Interviewer: The target is an HTH marR-type domain-containing protein from unclassified Lachnospiraceae, and the site mixes oily side chains with acidic ones across helices, strands and a loop. How does a 66-residue minibinder cover the oily parts while accommodating the charges beside them?

The target sequence is MTPYLSQKQNQLNRLNKALSEFYHDICVQIGSSDSVFDIFYAIIALGDGCCQKDICDYAFTSKQTIHSAIHRLEKEGFLYLKSAKGREMQIFLTPKGISFSEEKIVPVIDMENQVCSGMNANELDTLLLLTEQYLCQLRAQAANLPFYIQDEKKT

The starting binder is MSDRPSFAELARRAVERVGDPSRFSLSDAEREFRANGYTDEELKRNLRGVFYEARVAVEAAEEAQQ

Structure prediction before any mutation:
């Protein structure tokens, strides 16, 4: 290991990688792409009738990838889109989408809910607080980068 | 105390209310559950049951149309 990184920063990098790999492995075992998993997860979290913008704001996947995946999922019969006057298309799970979600996505969400309920509540709150504080510190220090343009939405 | 209709019964009602099972959404079932006194916490706690009963209800209605 080089001396250029803080040991704590390297530990954070390894944990973030491990979390990403954990979910990717779940997607592989489901037989789903990461983007398809992210879209179904977002619809369940946000609720039926959410729009593509809501999914883009929620998910890690790029806006372009989400747009193409939603249209593919619609063509494959997992989603249907419903227009509303003056608004983006609303996205709904079809019966096929509900069946896929019940079999492949809901068990993962249920597992996550069990993890959260099984952890000490104060320790989980501390994890959330410290994670947010770390992000705030990153954003504050990013202002010192010569190429960085502050994104006001994030502050 | 719990004399509310079951998720199974309410999912069936939601599908019947929509009429065309191909237009059924999870929101239709959730609306029926909430109208009968189920709270968001109860729906979260019973997430698997919510999705299972919605799937079973819509599949039964689709079979009846064939």
């Amino acid at each position: 290991m080089t001396p250029y990184l803080s040991q704590k920063q390297n530990q954070l990098n390894r944990l973030n990688k491990a979390l990403s790999e954990f979910y990717h492995d779940i997607c592989v075992q489901i037989g789903s792409s990461d983007s398809v998993f992210d879209i179904f997860y977002a619809i369940i979290a946000l609720g039926d009738g959410c729009c593509q913008k809501d999914i883009c704001d929620y998910a890690f996947t790029s806006k372009q990838t989400i747009h193409s995946a939603i249209h593919r999922l619609e063509k494959e019969g997992f989603l249907y889109l419903k227009s509303a006057k003056g608004r983006e298309m609303q996205i709904f799970l079809t019966p096929k989408g509900i069946s896929f979600s019940e079999e492949k996505i809901v068990p993962v969400i249920d597992m996550e809910n069990q993890v959260c309920s099984g952890m000490n509540a104060n320790e989980l709150d501390t994890l959330l607080l410290l994670t947010e504080q770390y992000l705030c510190q990153l954003r504050a220090q990013a202002a010192n980068l010569p190429f960085y343009i502050q994104d006001e939405k994030k502050t | 105390m719990s004399d509310r209709p079951s998720f199974a019964e309410l999912a069936r009602r939601a599908v019947e209310r929509v009429g065309d099972p191909s237009r059924f959404s999870l929101s239709d079932a959730e609306r029926e559950f909430r109208a009968n006194g189920y709270t968001d916490e109860e729906l979260k706690r019973n997430l698997r049951g919510v999705f299972y009963e919605a799937r079973v209800a819509v599949e039964a209605a689709e079979e009846a149309q064939q």

Designer: It begins with a loop and the start of helix 2 against the target's strands and loop, and helix 3 along the target's helices. All structures and effects here are computed by prediction, not measured.

Interviewer: Does Ser25→Thr make a better or a worse binder?

Designer: A better one, as predicted, and it becomes the working design. Either residue in this binder loop rests against the target's Phe92. With threonine, the binder's Leu26 and Ser27 also gain packing on the target's Asp48, and Ser27 on Phe92. The branched side chain may steady the loop and seat its neighbours more closely.

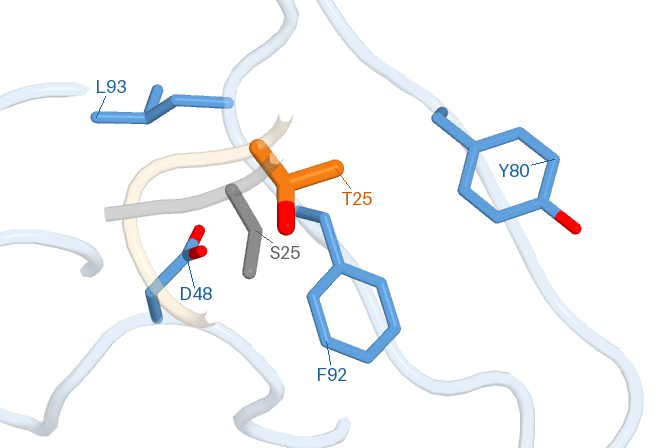
Ser25→Thr near target Asp48, Tyr80, Phe92 and Leu93, with the old side chain gray, the new one orange and target residues blue. Only one of the repeated predictions is pictured each time, with dashes for its possible hydrogen bonds; a bond that most other predictions lack is treated as absent in the text.

Interviewer: Is Glu30→Asp a gain, a loss or neutral for binding?

Designer: A predicted loss. Glu30, in binder helix 2, only grazes the target's Asp48, and the shorter aspartate has no lasting contact. The binder's Leu26 also loses target Ile98, while Ser27 loses its packing on Asp48 and Phe92. Aspartate is less suited to helices, which may unsettle this stretch.

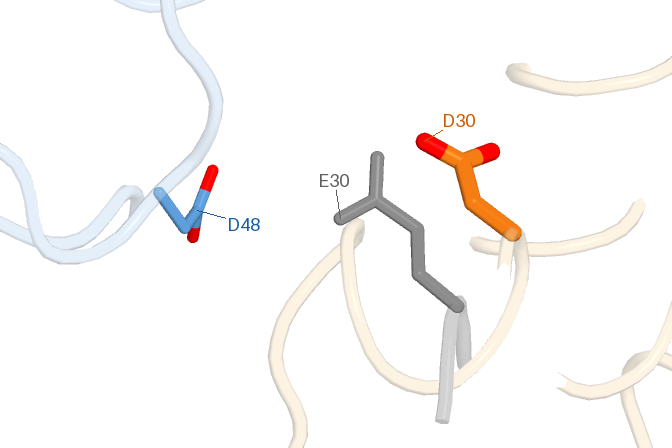
Glu30→Asp beside target Asp48.

Interviewer: Does Phe51→Tyr make the binder less effective?

Designer: No, it is modelled as about equally effective, so phenylalanine stays. From binder helix 3, both rings lie against the target's Ile44, Leu93, Ser101, Glu102 and Val106. The added hydroxyl seems to be accommodated without contributing anything.

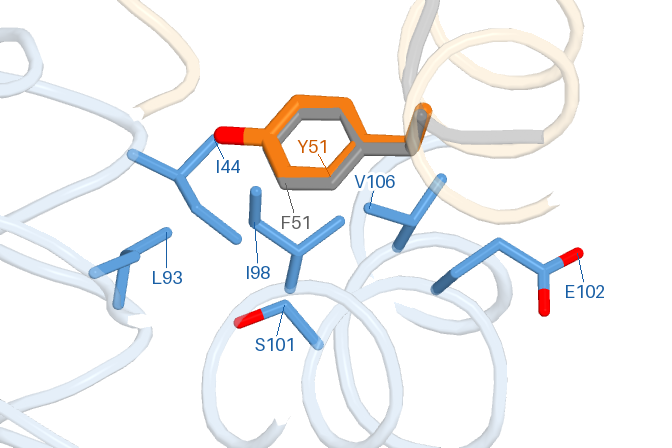
Phe51→Tyr among target Ile44, Leu93, Ile98, Ser101, Glu102 and Val106.

Interviewer: Would Ser27→Arg hurt the binder's grip?

Designer: No, predicted binding holds steady, and serine is kept. In binder helix 2, Ser27 hydrogen-bonds to the target's Asp48 through both its side chain and its backbone. Arginine retains the backbone bond and the packing on Asp48 and Phe92, but the side-chain bonds go, as does binder Leu26's packing on Asp48. A positive charge near that acid may compensate, though no salt bridge appears.

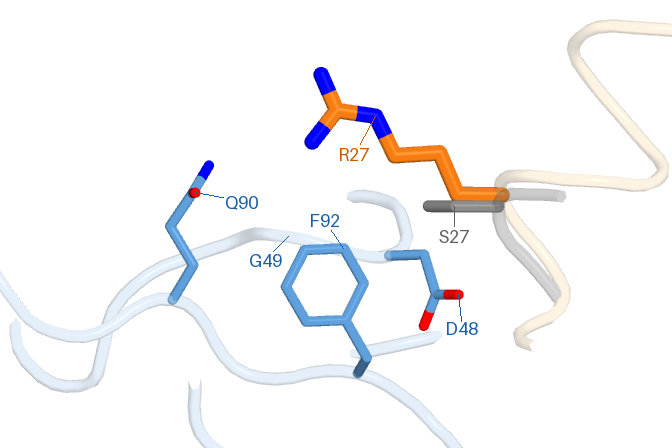
Ser27→Arg with target Asp48, Gly49, Gln90 and Phe92.

Interviewer: Briefly, Phe51→Ala and binding?

Designer: It severely impairs predicted binding. No reliable bound arrangement emerges, so there are no new contacts to describe. A methyl group presumably cannot fill the space that the ring occupies among the target's Ile44, Leu93 and Val106.

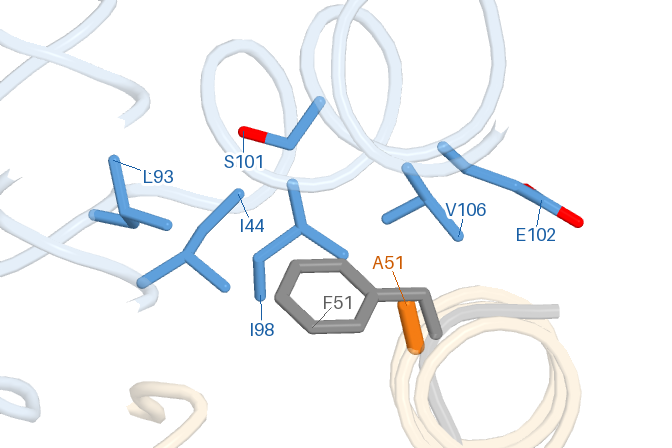
Phe51→Ala with target Ile44, Leu93, Ile98, Ser101, Glu102 and Val106.

Interviewer: Is the binder better or worse with Val58→Leu?

Designer: Worse, by prediction. Both residues, on binder helix 3, touch the target's Pro95, so the contacts don't explain the drop. Perhaps the longer leucine fits less comfortably against the rigid proline ring.

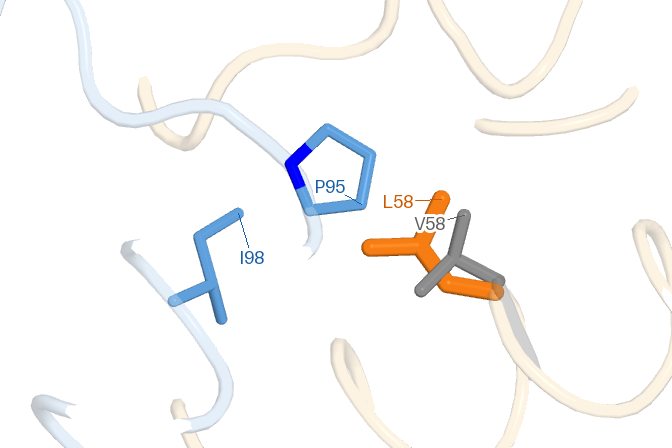
Val58→Leu beside target Pro95 and Ile98.

Interviewer: How would you label Ser27→Asp: gain, loss or neutral?

Designer: A computed loss. Like arginine, aspartate keeps the backbone bond to the target's Asp48 and the packing on Asp48 and Phe92, while giving up serine's side-chain bonds. The binder's Tyr52 also slips off target Glu102. Since arginine is tolerated, the likelier culprit is the negative charge placed next to Asp48.

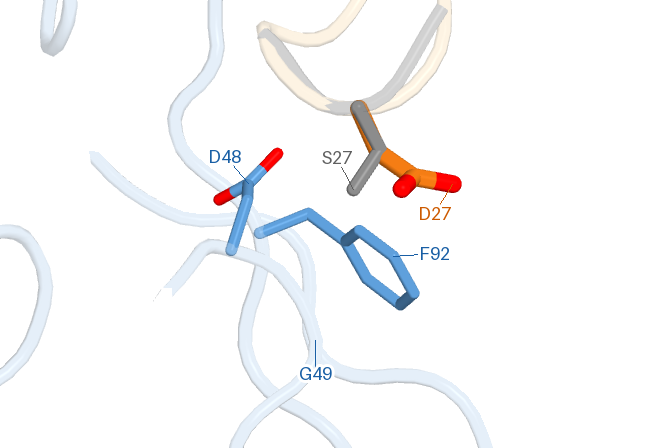
Ser27→Asp with target Asp48, Gly49 and Phe92.

Interviewer: Does Thr25→Leu leave the binder less effective?

Designer: Yes, far less in the prediction. Threonine sits against the target's Phe92, whereas the leucine variant finds no convincing placement on the target. Serine and threonine are both small and carry a hydroxyl, so this loop position may need compactness, that polar group, or both.

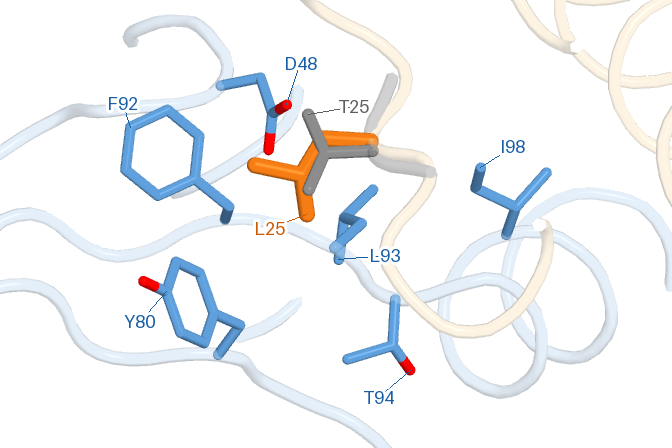
Thr25→Leu, overlaid on the working design's pose, with target Asp48, Tyr80, Phe92, Leu93, Thr94 and Ile98.

Interviewer: Would Tyr52→Phe weaken the hold on the target?

Designer: No, binding is expected to stay about level, and tyrosine remains. Tyr52, on binder helix 3, leans on the target's Glu102, while phenylalanine only brushes it. Neither the hydroxyl nor that closer contact appears to matter much.

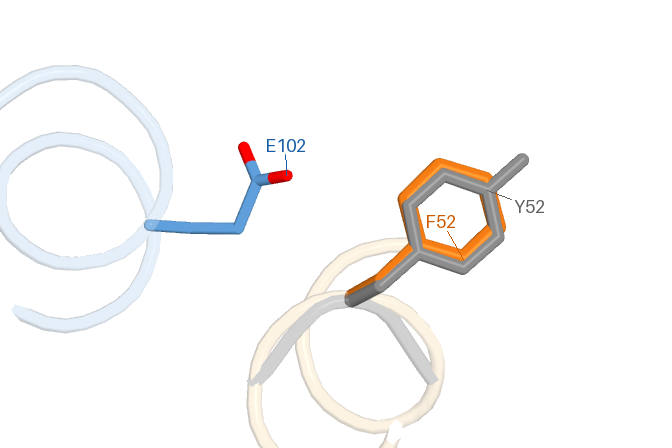
Tyr52→Phe beside target Glu102.

Interviewer: What does Phe51→Arg/Glu53→Phe do to binding?

Designer: It sharply impairs modelled binding, leaving no dependable complex. Both positions are on binder helix 3, where Glu53 has no regular contact with the target. Putting a charge into Phe51's largely oily seat is the natural suspect, but this variant cannot separate the two substitutions.

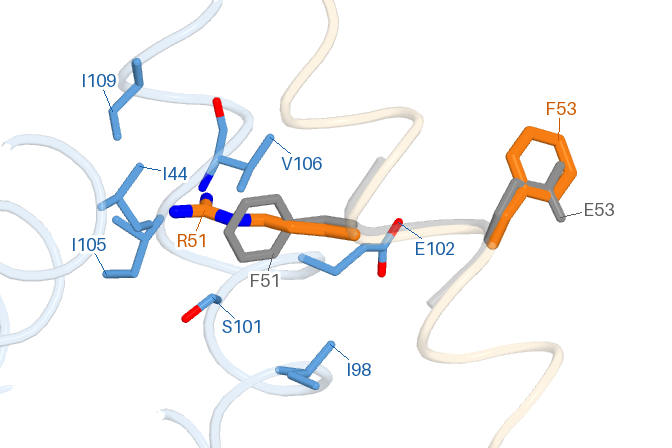
Phe51→Arg/Glu53→Phe, overlaid on the working design's pose, with target Ile44, Ile98, Ser101, Glu102, Ile105, Val106 and Ile109.

Interviewer: Does Arg55→Gly give a better binder or a worse one?

Designer: A much worse one, computationally, with no trustworthy pose. The binder's Arg55 lies against the target's Ser99 and Glu102 and forms a salt bridge with the latter. Glycine removes that side chain and tends to loosen a helix, and either effect could contribute.

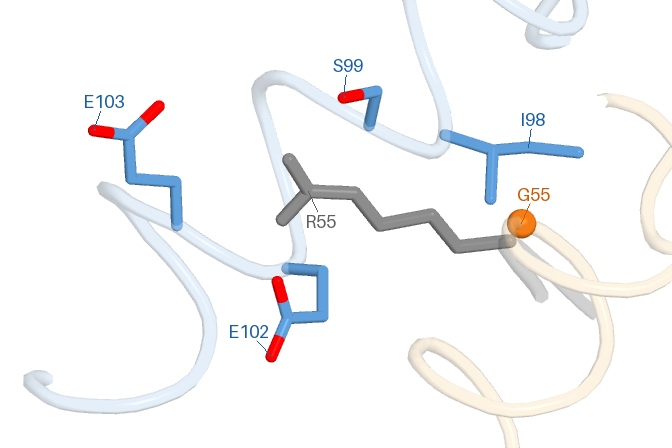
Arg55→Gly with target Ile98, Ser99, Glu102 and Glu103.

Interviewer: Gain, loss or neutral for Phe51→His?

Designer: A large predicted loss, and the binder's position becomes uncertain. Histidine is aromatic, but smaller and more polar than phenylalanine or tyrosine. That suggests the patch around the target's Ile44, Leu93 and Val106 needs a broad, hydrophobic ring.

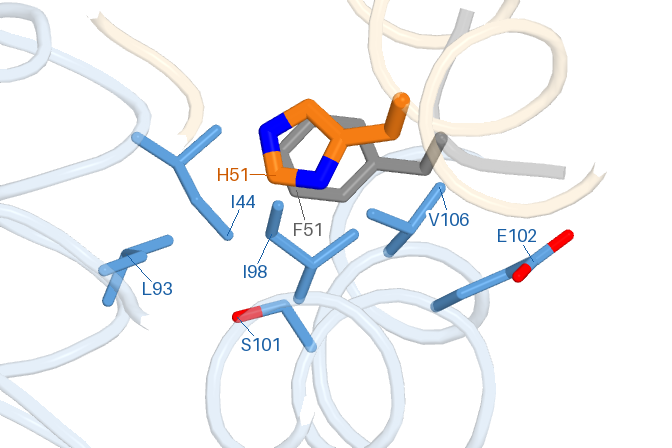
Phe51→His among target Ile44, Leu93, Ile98, Ser101, Glu102 and Val106.

Interviewer: Is the binder less effective with Phe51→Lys/Arg55→Tyr?

Designer: Yes, it is predicted to be far less effective, with no well-defined docking. The pair removes both the ring that covers the target's oily patch and the arginine that pairs with Glu102. Lysine offers a positive charge nearby and tyrosine a ring, but exchanging these chemistries does not seem to preserve the fit. Neither substitution can be blamed alone.

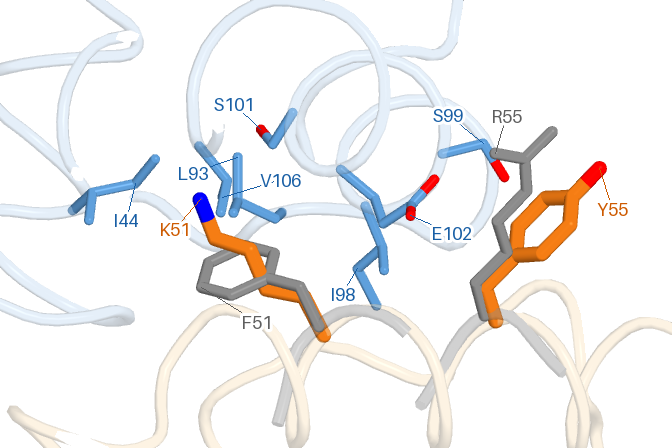
Phe51→Lys/Arg55→Tyr, overlaid on the working design's pose, with target Ile44, Leu93, Ile98, Ser99, Ser101, Glu102 and Val106.

Interviewer: Would Arg31→Ala/Leu47→Ile hurt the grip?

Designer: No, the predicted grip improves, and this becomes the working design. Position 31, in binder helix 2, has no persistent target contact as either residue. On helix 3, Leu47 touches the target's Val106 and Ile109, while isoleucine keeps only Val106. The contacts therefore don't account for the gain, and the credit belongs to the pair.

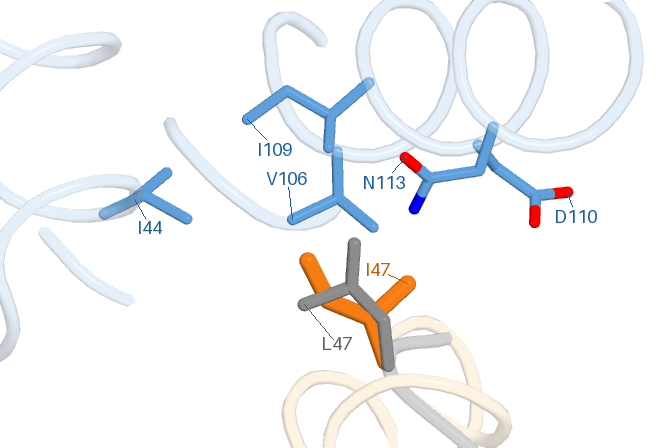
Leu47→Ile with target Ile44, Val106, Ile109, Asp110 and Asn113.

Interviewer: In short, Ala29→Gly and binding?

Designer: It impairs predicted binding. Neither residue, in binder helix 2, holds a contact with the target. Yet the binder's Ser27 loses its hydrogen bond to the backbone of target Asp48, and Arg55 its packing on Glu102. Glycine's flexibility may weaken the helix that positions Ser27.

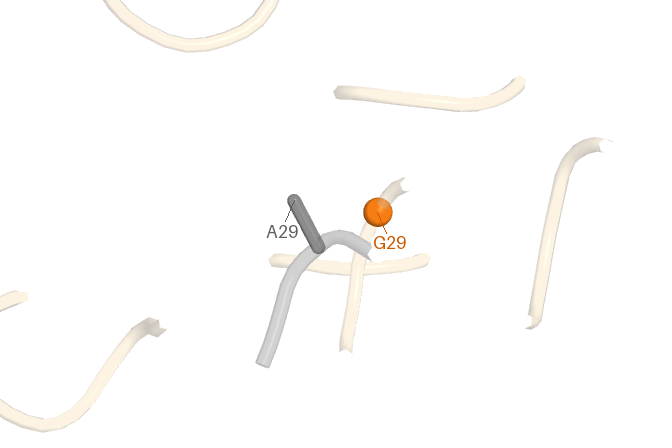
Ala29→Gly, with no target residue close enough to be drawn.

Interviewer: Better or worse with Phe33→Met?

Designer: Worse, as modelled. This helix 2 position also stays clear of the target before and after. Even so, the binder's Ser27 loses its side-chain hydrogen bonds to target Asp48, and Phe51 loses touch with Leu93. The ring plausibly braces the binder's own fold in a way that flexible methionine does not.

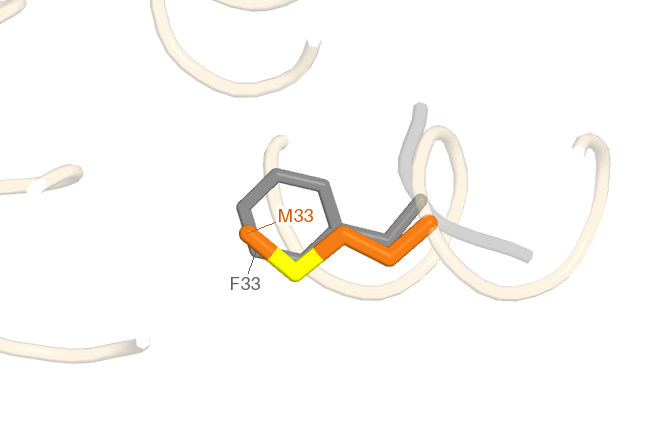
Phe33→Met, with no target residue near enough to show.

Interviewer: Does Ala54→Leu count as a gain, a loss or neutral?

Designer: A predicted gain, and it is carried into the working design. Both residues, on binder helix 3, only skim the target's Ile98, but contacts shift elsewhere. The binder's Leu26 gains packing on target Leu93, Lys44 on Asn113, and Ile47 on Ile109. Meanwhile Ser27 gives up its bond to the Asp48 backbone and its packing on Asp48 and Phe92. The added bulk may slightly reseat the binder.

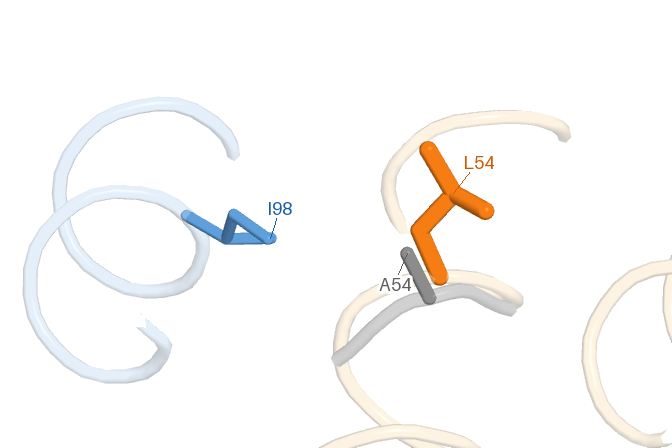
Ala54→Leu beside target Ile98.

Interviewer: Which design comes out best overall?

Designer: The one carrying Ser25→Thr/Arg31→Ala/Leu47→Ile/Ala54→Leu. It is predicted to bind far better than the start, and its interface is modelled with confidence.

Its sequence is MSDRPSFAELARRAVERVGDPSRFTLSDAEAEFRANGYTDEELKRNIRGVFYELRVAVEAAEEAQQ

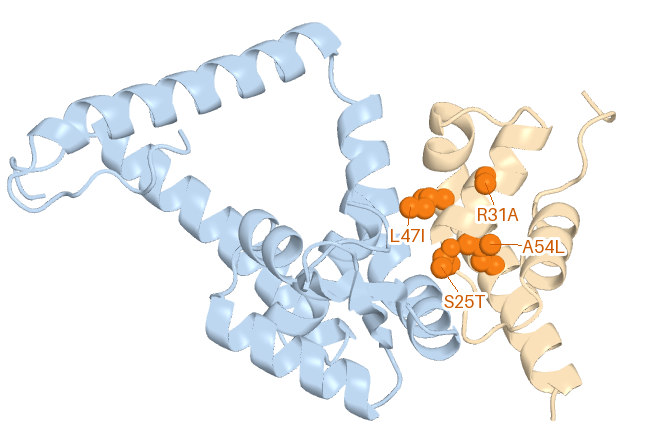
The whole final complex, with the target pale blue, the binder pale orange and the side chains that differ from the start as orange spheres.

Interviewer: What does this target want from a binder?

Designer: On helix 3, the predictions favor a large hydrophobic ring at binder position 51, phenylalanine or tyrosine, against the target's Ile44 and Val106, and arginine at 55 to pair with Glu102. Around these, they favor valine at 58 against target Pro95, leucine at 54, and isoleucine at 47 together with alanine at 31. Position 52 accepts either tyrosine or phenylalanine.

In the binder's loop and helix 2, they favor threonine at 25 against the target's Phe92, and serine or arginine at 27 beside Asp48. Glu30, Ala29 and Phe33 are best kept, although they hardly meet the target, if at all. The predictions argue against a small, strongly polar or charged residue at 51, leucine at 25 or 58, an acid at 27, and glycine at 29 or 55.